# Shaping a minibinder against a DUF1905 protein

The target is a DUF1905 domain-containing protein from Actinomycetota, possibly represented here by just one domain. Its site spans strands, loops and a helix, mixing aromatic and charged side chains.

Target sequence: MEHEFEFDAQLRLWDARKSDSWTFADLPTSVADEIADLAEGVARGFGSVRVEVTIGTSTWRTSIFPGATTYVLPVKAAVRRAQGVEAGDVARVRLGLVDV

Starting minibinder, 94 residues: NNDKVKKYLVLVFISLYDDDEETIELEVEMTANEAVDLIKKIVEKRIGKSKSLSKFIEEVREEALKKKYVFLTWKEIKGEDVTLLMIQIRELPQ

In silico complex, binder last:
Amino acid sequence: MEHEFEFDAQLRLWDARKSDSWTFADLPTSVADEIADLAEGVARGFGSVRVEVTIGTSTWRTSIFPGATTYVLPVKAAVRRAQGVEAGDVARVRLGLVDV
Amino acid sequence: NNDKVKKYLVLVFISLYDDDEETIELEVEMTANEAVDLIKKIVEKRIGKSKSLSKFIEEVREEALKKKYVFLTWKEIKGEDVTLLMIQIRELPQ
Repeated sequence: MEHEFEFDAQLRLWDARKSDSWTFADLPTSVADEIADLAEGVARGFGSVRVEVTIGTSTWRTSIFPGATTYVLPVKAAVRRAQGVEAGDVARVRLGLVDV
Repeated sequence: NNDKVKKYLVLVFISLYDDDEETIELEVEMTANEAVDLIKKIVEKRIGKSKSLSKFIEEVREEALKKKYVFLTWKEIKGEDVTLLMIQIRELPQ
């Protein structure tokens, strides 16, 4: 069983009316379903999952959070600057589970 | 006023200076007002008090009283130091 995922995701603003709001990516629902199944066996959290994420040459640790329809992944400004991406762009995301 | 006791998943994400981050995740059974009061305590202990933060917490309260799912973000910049705060409150099925 693989605890690492790779997918394309469009970056989007939390609030499209505020250019300085958070930027995040929605995980594909198939990926989110697999992650939810894997996380179910670990009684440490109530919905968030700790991950290690790679976009281009940037690798960092963060959490994904249950959104309205799927997990959401915050993409911090330092990563966006380093990789030259912004809301509206599609990024190739590699994501591995931590502590699962 | 229909602020009844319900089950909520509360998520608080705090990032200090783009480096230190902490996620606090609680399942609680309380009113929306009580859940927001708890969130306020958690947040103020970690990042302190300010007028901007207090205004944001009241925005969270307003949303929590009318919606089953709250997802709000707040940011503060002091020089090059950035504090990020995200709050989710999700009503859980009984």

Every structure and binding outcome here is computed, and none is measured. Each design changes the template, the best binder so far. Target residues are labelled as such; all others are the binder's.

## Strand 2 and its neighbouring loop

Is E25Q/L85W a predicted upgrade?

Result: No, more of a sidegrade, so the template stays. Glutamine keeps the hydrogen bond to target S48, adds one to its backbone, and rests against target G47 instead of F46. W85 makes a backbone hydrogen bond to target W22. The charge at 25 appears dispensable.

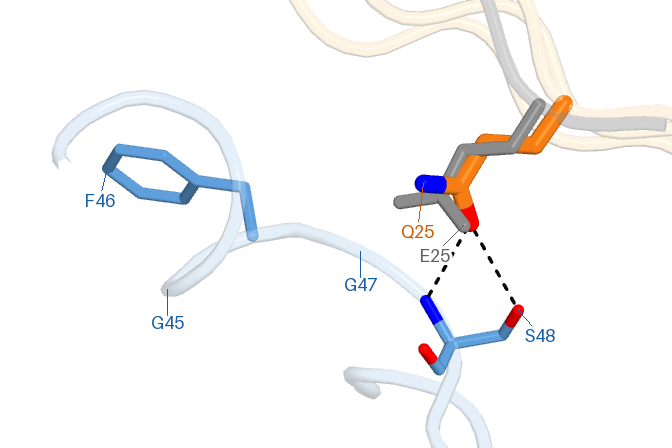
E25Q beside target F46, G47 and S48, with the old side chain gray, the new one orange and target residues blue. Only one of the repeated predictions is pictured each time, with dashes for its possible hydrogen bonds; a bond that most other predictions lack is treated as absent in the text.

What is the predicted effect of T23Y/F71V on affinity?

Result: Predicted affinity decreases, and no reliable pose emerges. T23 only grazes target S48, S63 and F65, while F71 lies against target W14 and V72. Tyrosine may be too bulky, or valine too short.

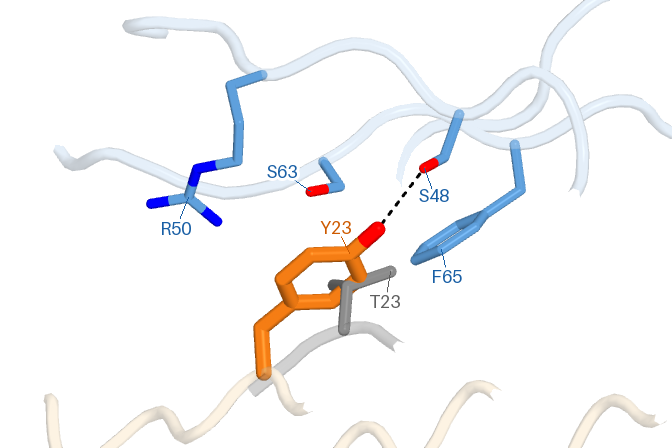
T23Y near target S48, S63 and F65.

Is modelled binding preserved in the D18Q/E21Y design?

Result: No, it is predicted to be reduced, with the binder's placement uncertain. D18 hardly reaches target K76, but E21 forms a salt bridge with target R50. Removing both acids plausibly makes this loop a poorer match for its basic neighbours.

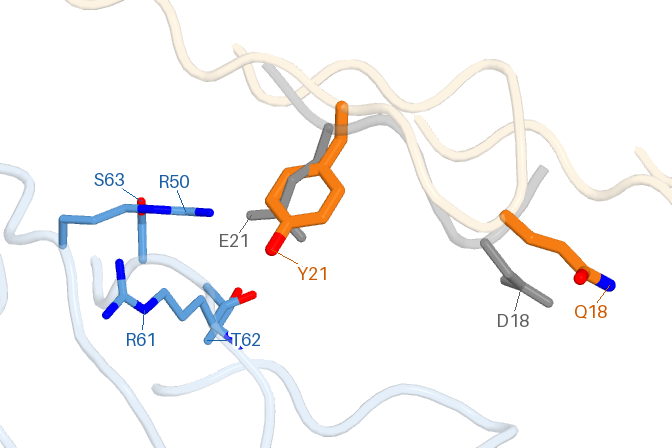
D18Q/E21Y laid onto the template's pose, near target R50, R61 and T62.

Would E21T/T23Y be expected to disrupt binding?

Result: Yes, predicted binding is disrupted, and the pose is unresolved. Threonine cannot reproduce the salt bridge from E21 to target R50. T23Y again accompanies a loss, which casts suspicion on it without isolating it.

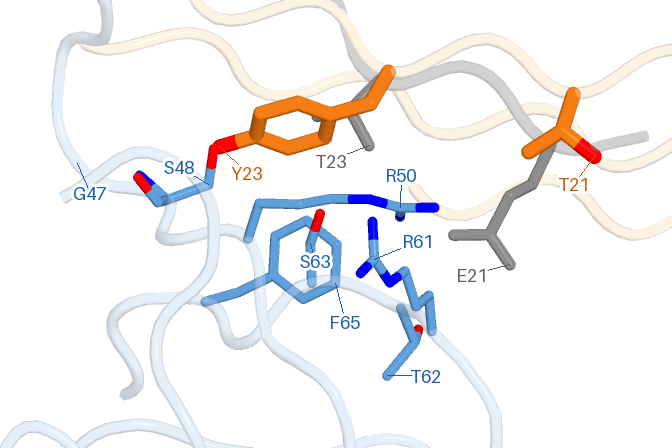
E21T/T23Y laid onto the template's pose, near target R50, T62 and S63.

## The centre of the sheet

Would L11Y/F13Y be predicted to bind less well than the template?

Result: Yes, weaker binding is predicted, with no dependable placement. In the template both residues touch target F65, and F13 also meets target W22. Tyrosine hydroxyls may be costly to bury among these rings.

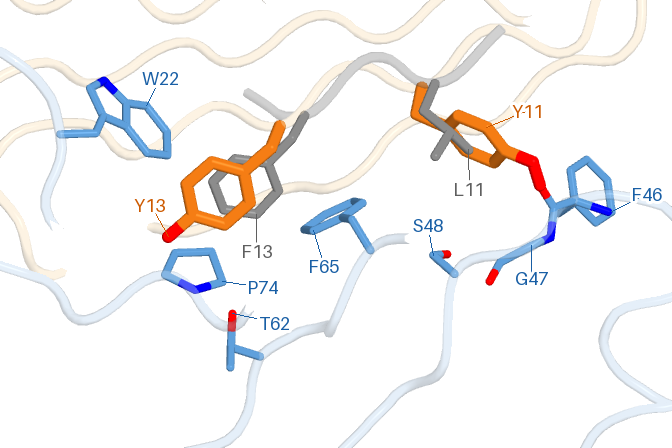
L11Y/F13Y facing target W22, F46 and F65.

Is F13Q/L72Y a predicted upgrade?

Result: No, a downgrade, and the binder cannot be placed reliably. L72 has no lasting target contact, so the likelier cause is a polar amide replacing the ring against target W22 and F65. An effect of Y72 on the fold remains possible.

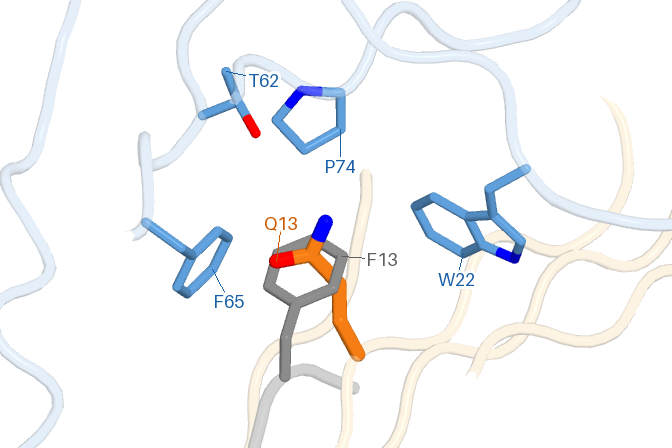
F13Q facing target W22, F65 and P74.

How does F13K/E27P affect computed affinity?

Result: Computed affinity decreases, leaving the pose in doubt. Lysine brings charge to the nonpolar contact with target W22 and F65. Proline replaces a residue touching target F46 and removes a backbone hydrogen-bond donor from strand 2. Either could hurt.

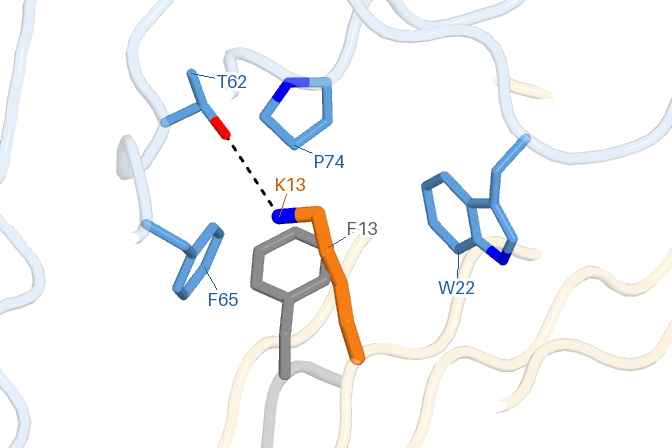
F13K beside target W22, F65 and P74.

Is predicted binding preserved with F71E/R90N?

Result: No, it is reduced in the prediction, which gives no trustworthy complex. Glutamate replaces the ring against target W14 and V72, while asparagine may be too short to keep the hydrogen bond from R90 to the backbone of target P66.

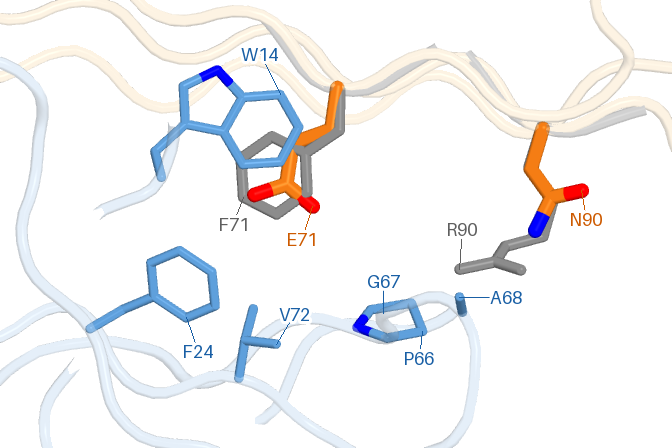
F71E/R90N laid onto the template's pose, near target W14, P66 and V72.

## The loops and the target's helix

Would Y17P/V82E be expected to disrupt binding?

Result: No, it greatly enhances predicted binding and becomes the template. V82 has no steady partner, whereas E82 forms a salt bridge with target R80, touches target A77 and hydrogen-bonds to its backbone. Position 17 stays without steady contact, though proline may stiffen its loop, so the credit cannot be divided.

The pose also shifts. L9, L11 and F13 gain contacts with target G45, F46 and P74 respectively. E25 and E27 leave target F46, and E21 loses its salt bridge to target R50.

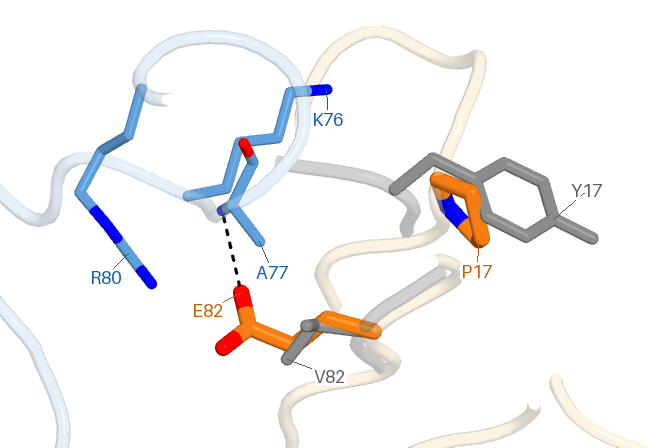
Y17P/V82E near target K76, A77 and R80, with the old binder laid onto the new pose.

Would E21D/E80L be predicted to bind less well than the template?

Result: No, better binding is predicted, and both changes enter the template. Like E21 in the shifted pose, D21 pairs with target K76 and hydrogen-bonds to target R50, R61 and T62, but it drops the bond to target W60. L80 keeps its packing and backbone bond to target R81 without the salt bridge. These contacts do not explain the gain.

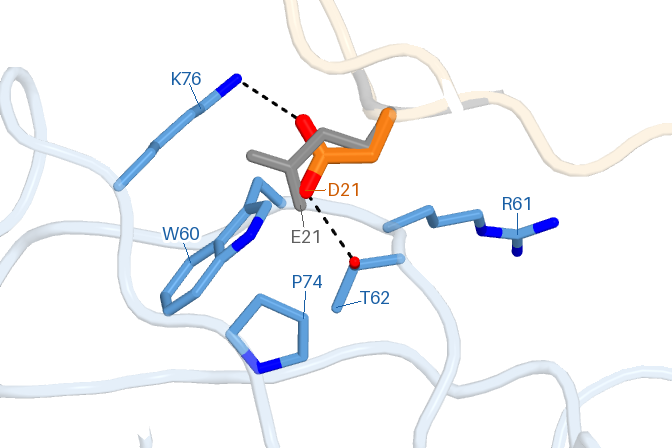
E21D among target W60, R61, T62 and K76.

Is E59L/L80R a predicted upgrade?

Result: No, a sidegrade that is not carried forward. L59 gives up a salt bridge to target R17. Arginine at 80 keeps the packing and backbone bond to target R81 despite their like charges. Charge pairing at these positions seems to matter little in this design.

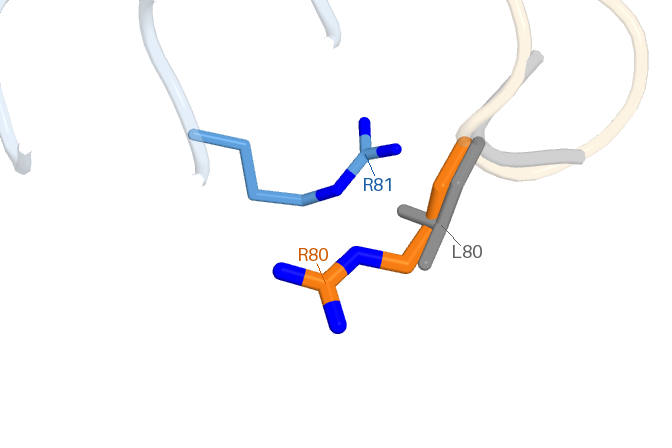
L80R beside target R81.

What does D21E/F71L do to predicted affinity?

Result: Predicted affinity decreases. E21 regains the hydrogen bond to target W60, and L71 still touches target W14. However, L16 loses its backbone bond to target K76 and T73 leaves target W14. The longer acid may seat the loop less well.

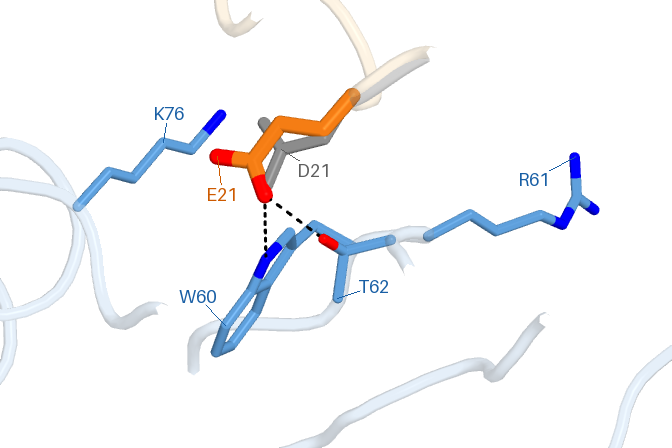
D21E among target W60, T62 and K76.

Is modelled binding preserved with D20K/E82Y?

Result: No, it is predicted to fall sharply. Y82 still touches target A77 but loses the hydrogen bond there and the salt bridge to target R80. K20 loses the packing and hydrogen bond that binder D20 makes with target R61. Both changes remove acids facing a basic surface, a plausible cause.

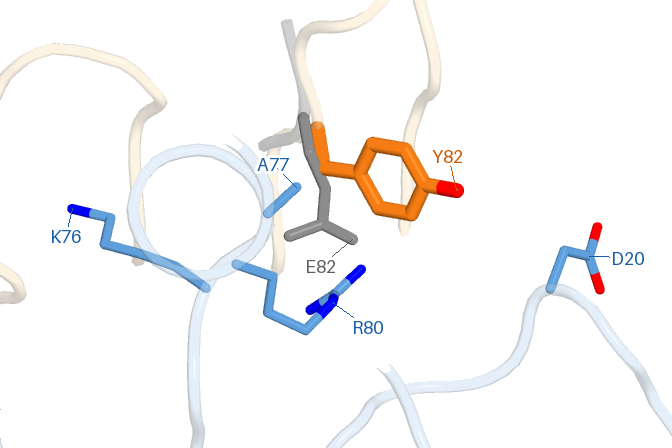
E82Y beside target K76, A77 and R80.

## Strand 1 and the surrounding contacts

Would F13L/E27K be expected to disrupt binding?

Result: Yes, predicted binding is severely disrupted. Leucine keeps contact with target W22 and F65 but no longer reaches target P74. Position 27 has no steady partner before or after, which points toward the lost ring, although the charge reversal may contribute.

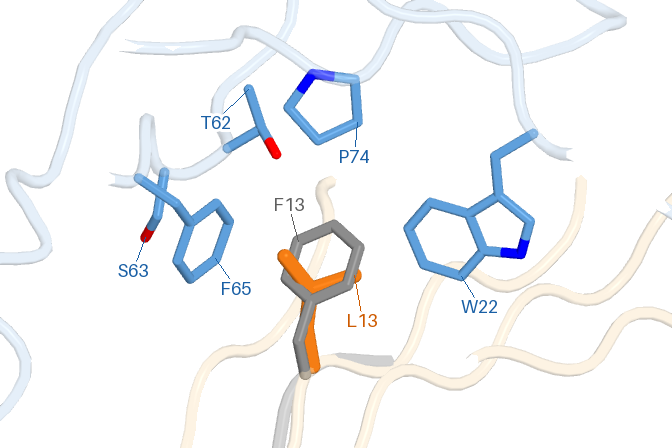
F13L facing target W22, F65 and P74.

Would D21M/E82M be predicted to bind less well than the template?

Result: Yes, far weaker binding is predicted, without a credible pose. Methionine can replace neither the salt bridges to target K76 and R80 nor the acids' side-chain hydrogen bonds, suggesting that at least one acid is an anchor.

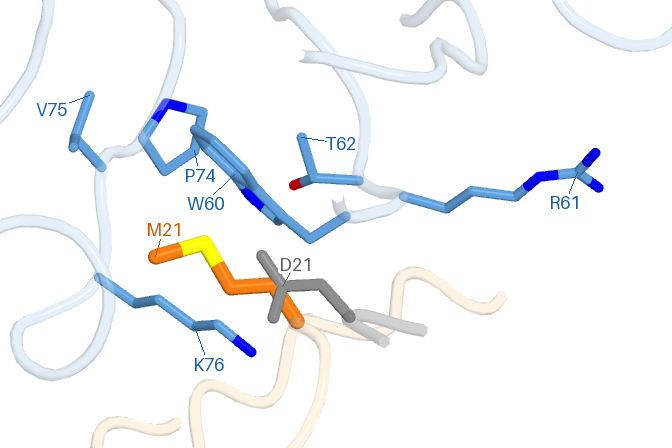
D21M near target R61, T62 and K76.

Is S15Y/L80E a predicted upgrade?

Result: No, a large downgrade. Y15 lies against target K76, which serine only brushes, and E80 restores a salt bridge to target R81. Yet F13 leaves target P74, and L16 and D20 lose hydrogen bonds to target K76 and R61. The bulky tyrosine may wedge the surfaces apart.

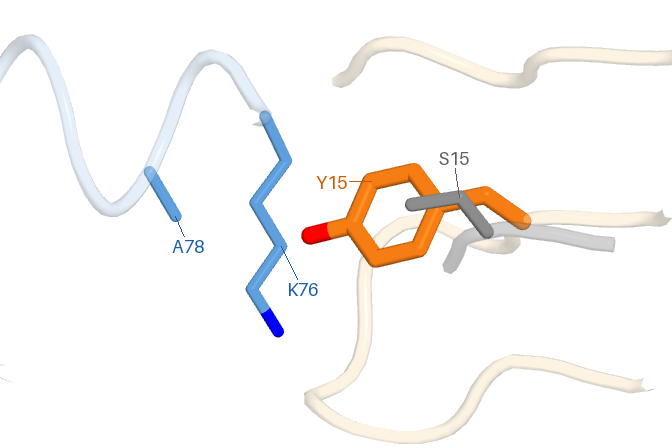
S15Y beside target K76 and A78.

## The aromatic rim

How does L9E/D19V affect computed affinity?

Result: There is no discernible predicted effect, and the template stays. E9 keeps contact with target F46 but not G45, whose backbone now bonds to binder R90. Position 19 holds target K76 through its own backbone, which probably explains why valine serves too.

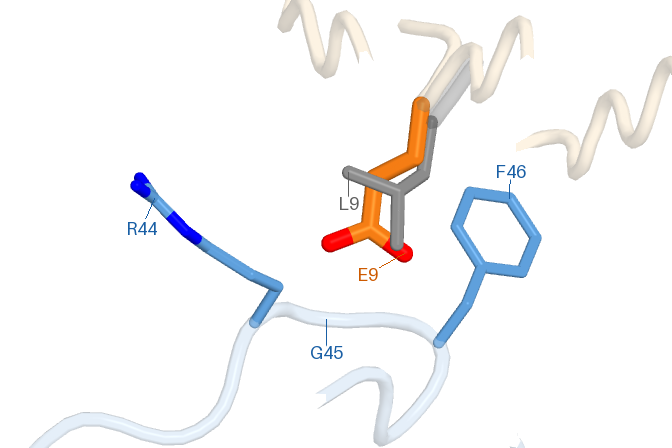
L9E near target R44, G45 and F46.

Is predicted binding preserved with F71L/Q88M?

Result: Yes, it is essentially preserved in the model, and the template is unchanged. L71 only skims target W14, while M88 keeps contact with target F46 and adds target F65, perhaps compensating. This hints that D21E drives the loss in D21E/F71L, without proving it.

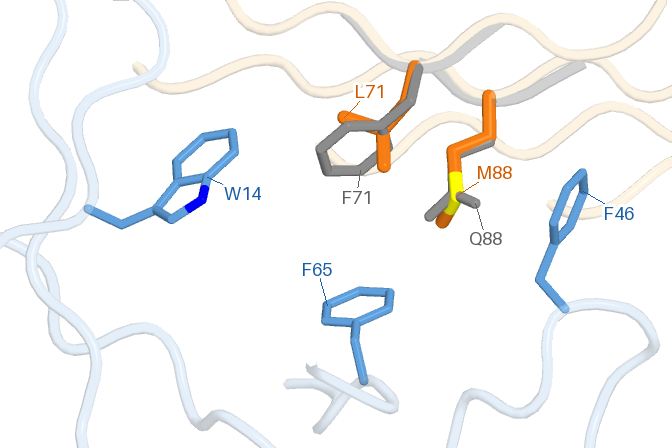
F71L/Q88M near target W14, F46 and F65.

## The whole interface

The best design carries Y17P/E21D/E80L/V82E and is predicted to bind far better than the start, with a confidently modelled interface.

Final sequence: NNDKVKKYLVLVFISLPDDDDETIELEVEMTANEAVDLIKKIVEKRIGKSKSLSKFIEEVREEALKKKYVFLTWKEIKGLDETLLMIQIRELPQ

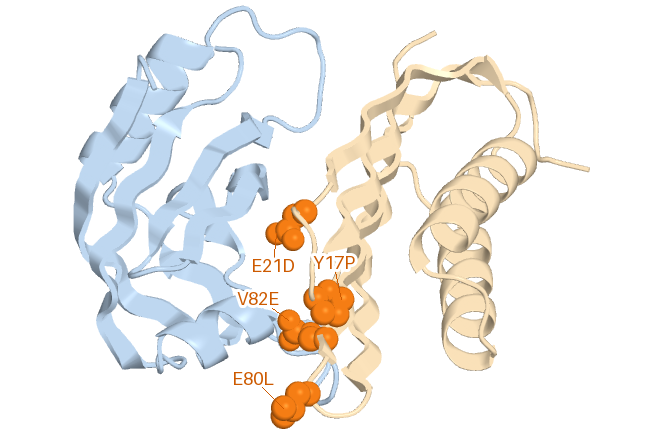
The final complex, with the target pale blue, the binder pale orange and side chains that differ from the start as orange spheres.

What does this target want from a binder?

The predictions favor a nonpolar sheet face, with L11, F13, L84 and M86 covering target W22, F46 and F65, and F71 and T73 meeting target W14. Phenylalanine looks best at 13, where it also reaches target P74. Every design replacing it fares worse, though each carries a second change.

Beside that face, they favor acids aimed at basic residues: glutamate at 82 for target R80 and the backbone of target A77, and aspartate at 21 for target K76 and T62. P17 and L80 accompany the gains, with their own shares unknown. Positions 9, 19, 25, 59 and 88 appear more forgiving.

The predictions argue against polar or charged groups at the centre of the sheet, tyrosine at 15 or 23, and stripping the acids from 20, 21 and 82. An added salt bridge is no guarantee of improvement if the surrounding contacts slip.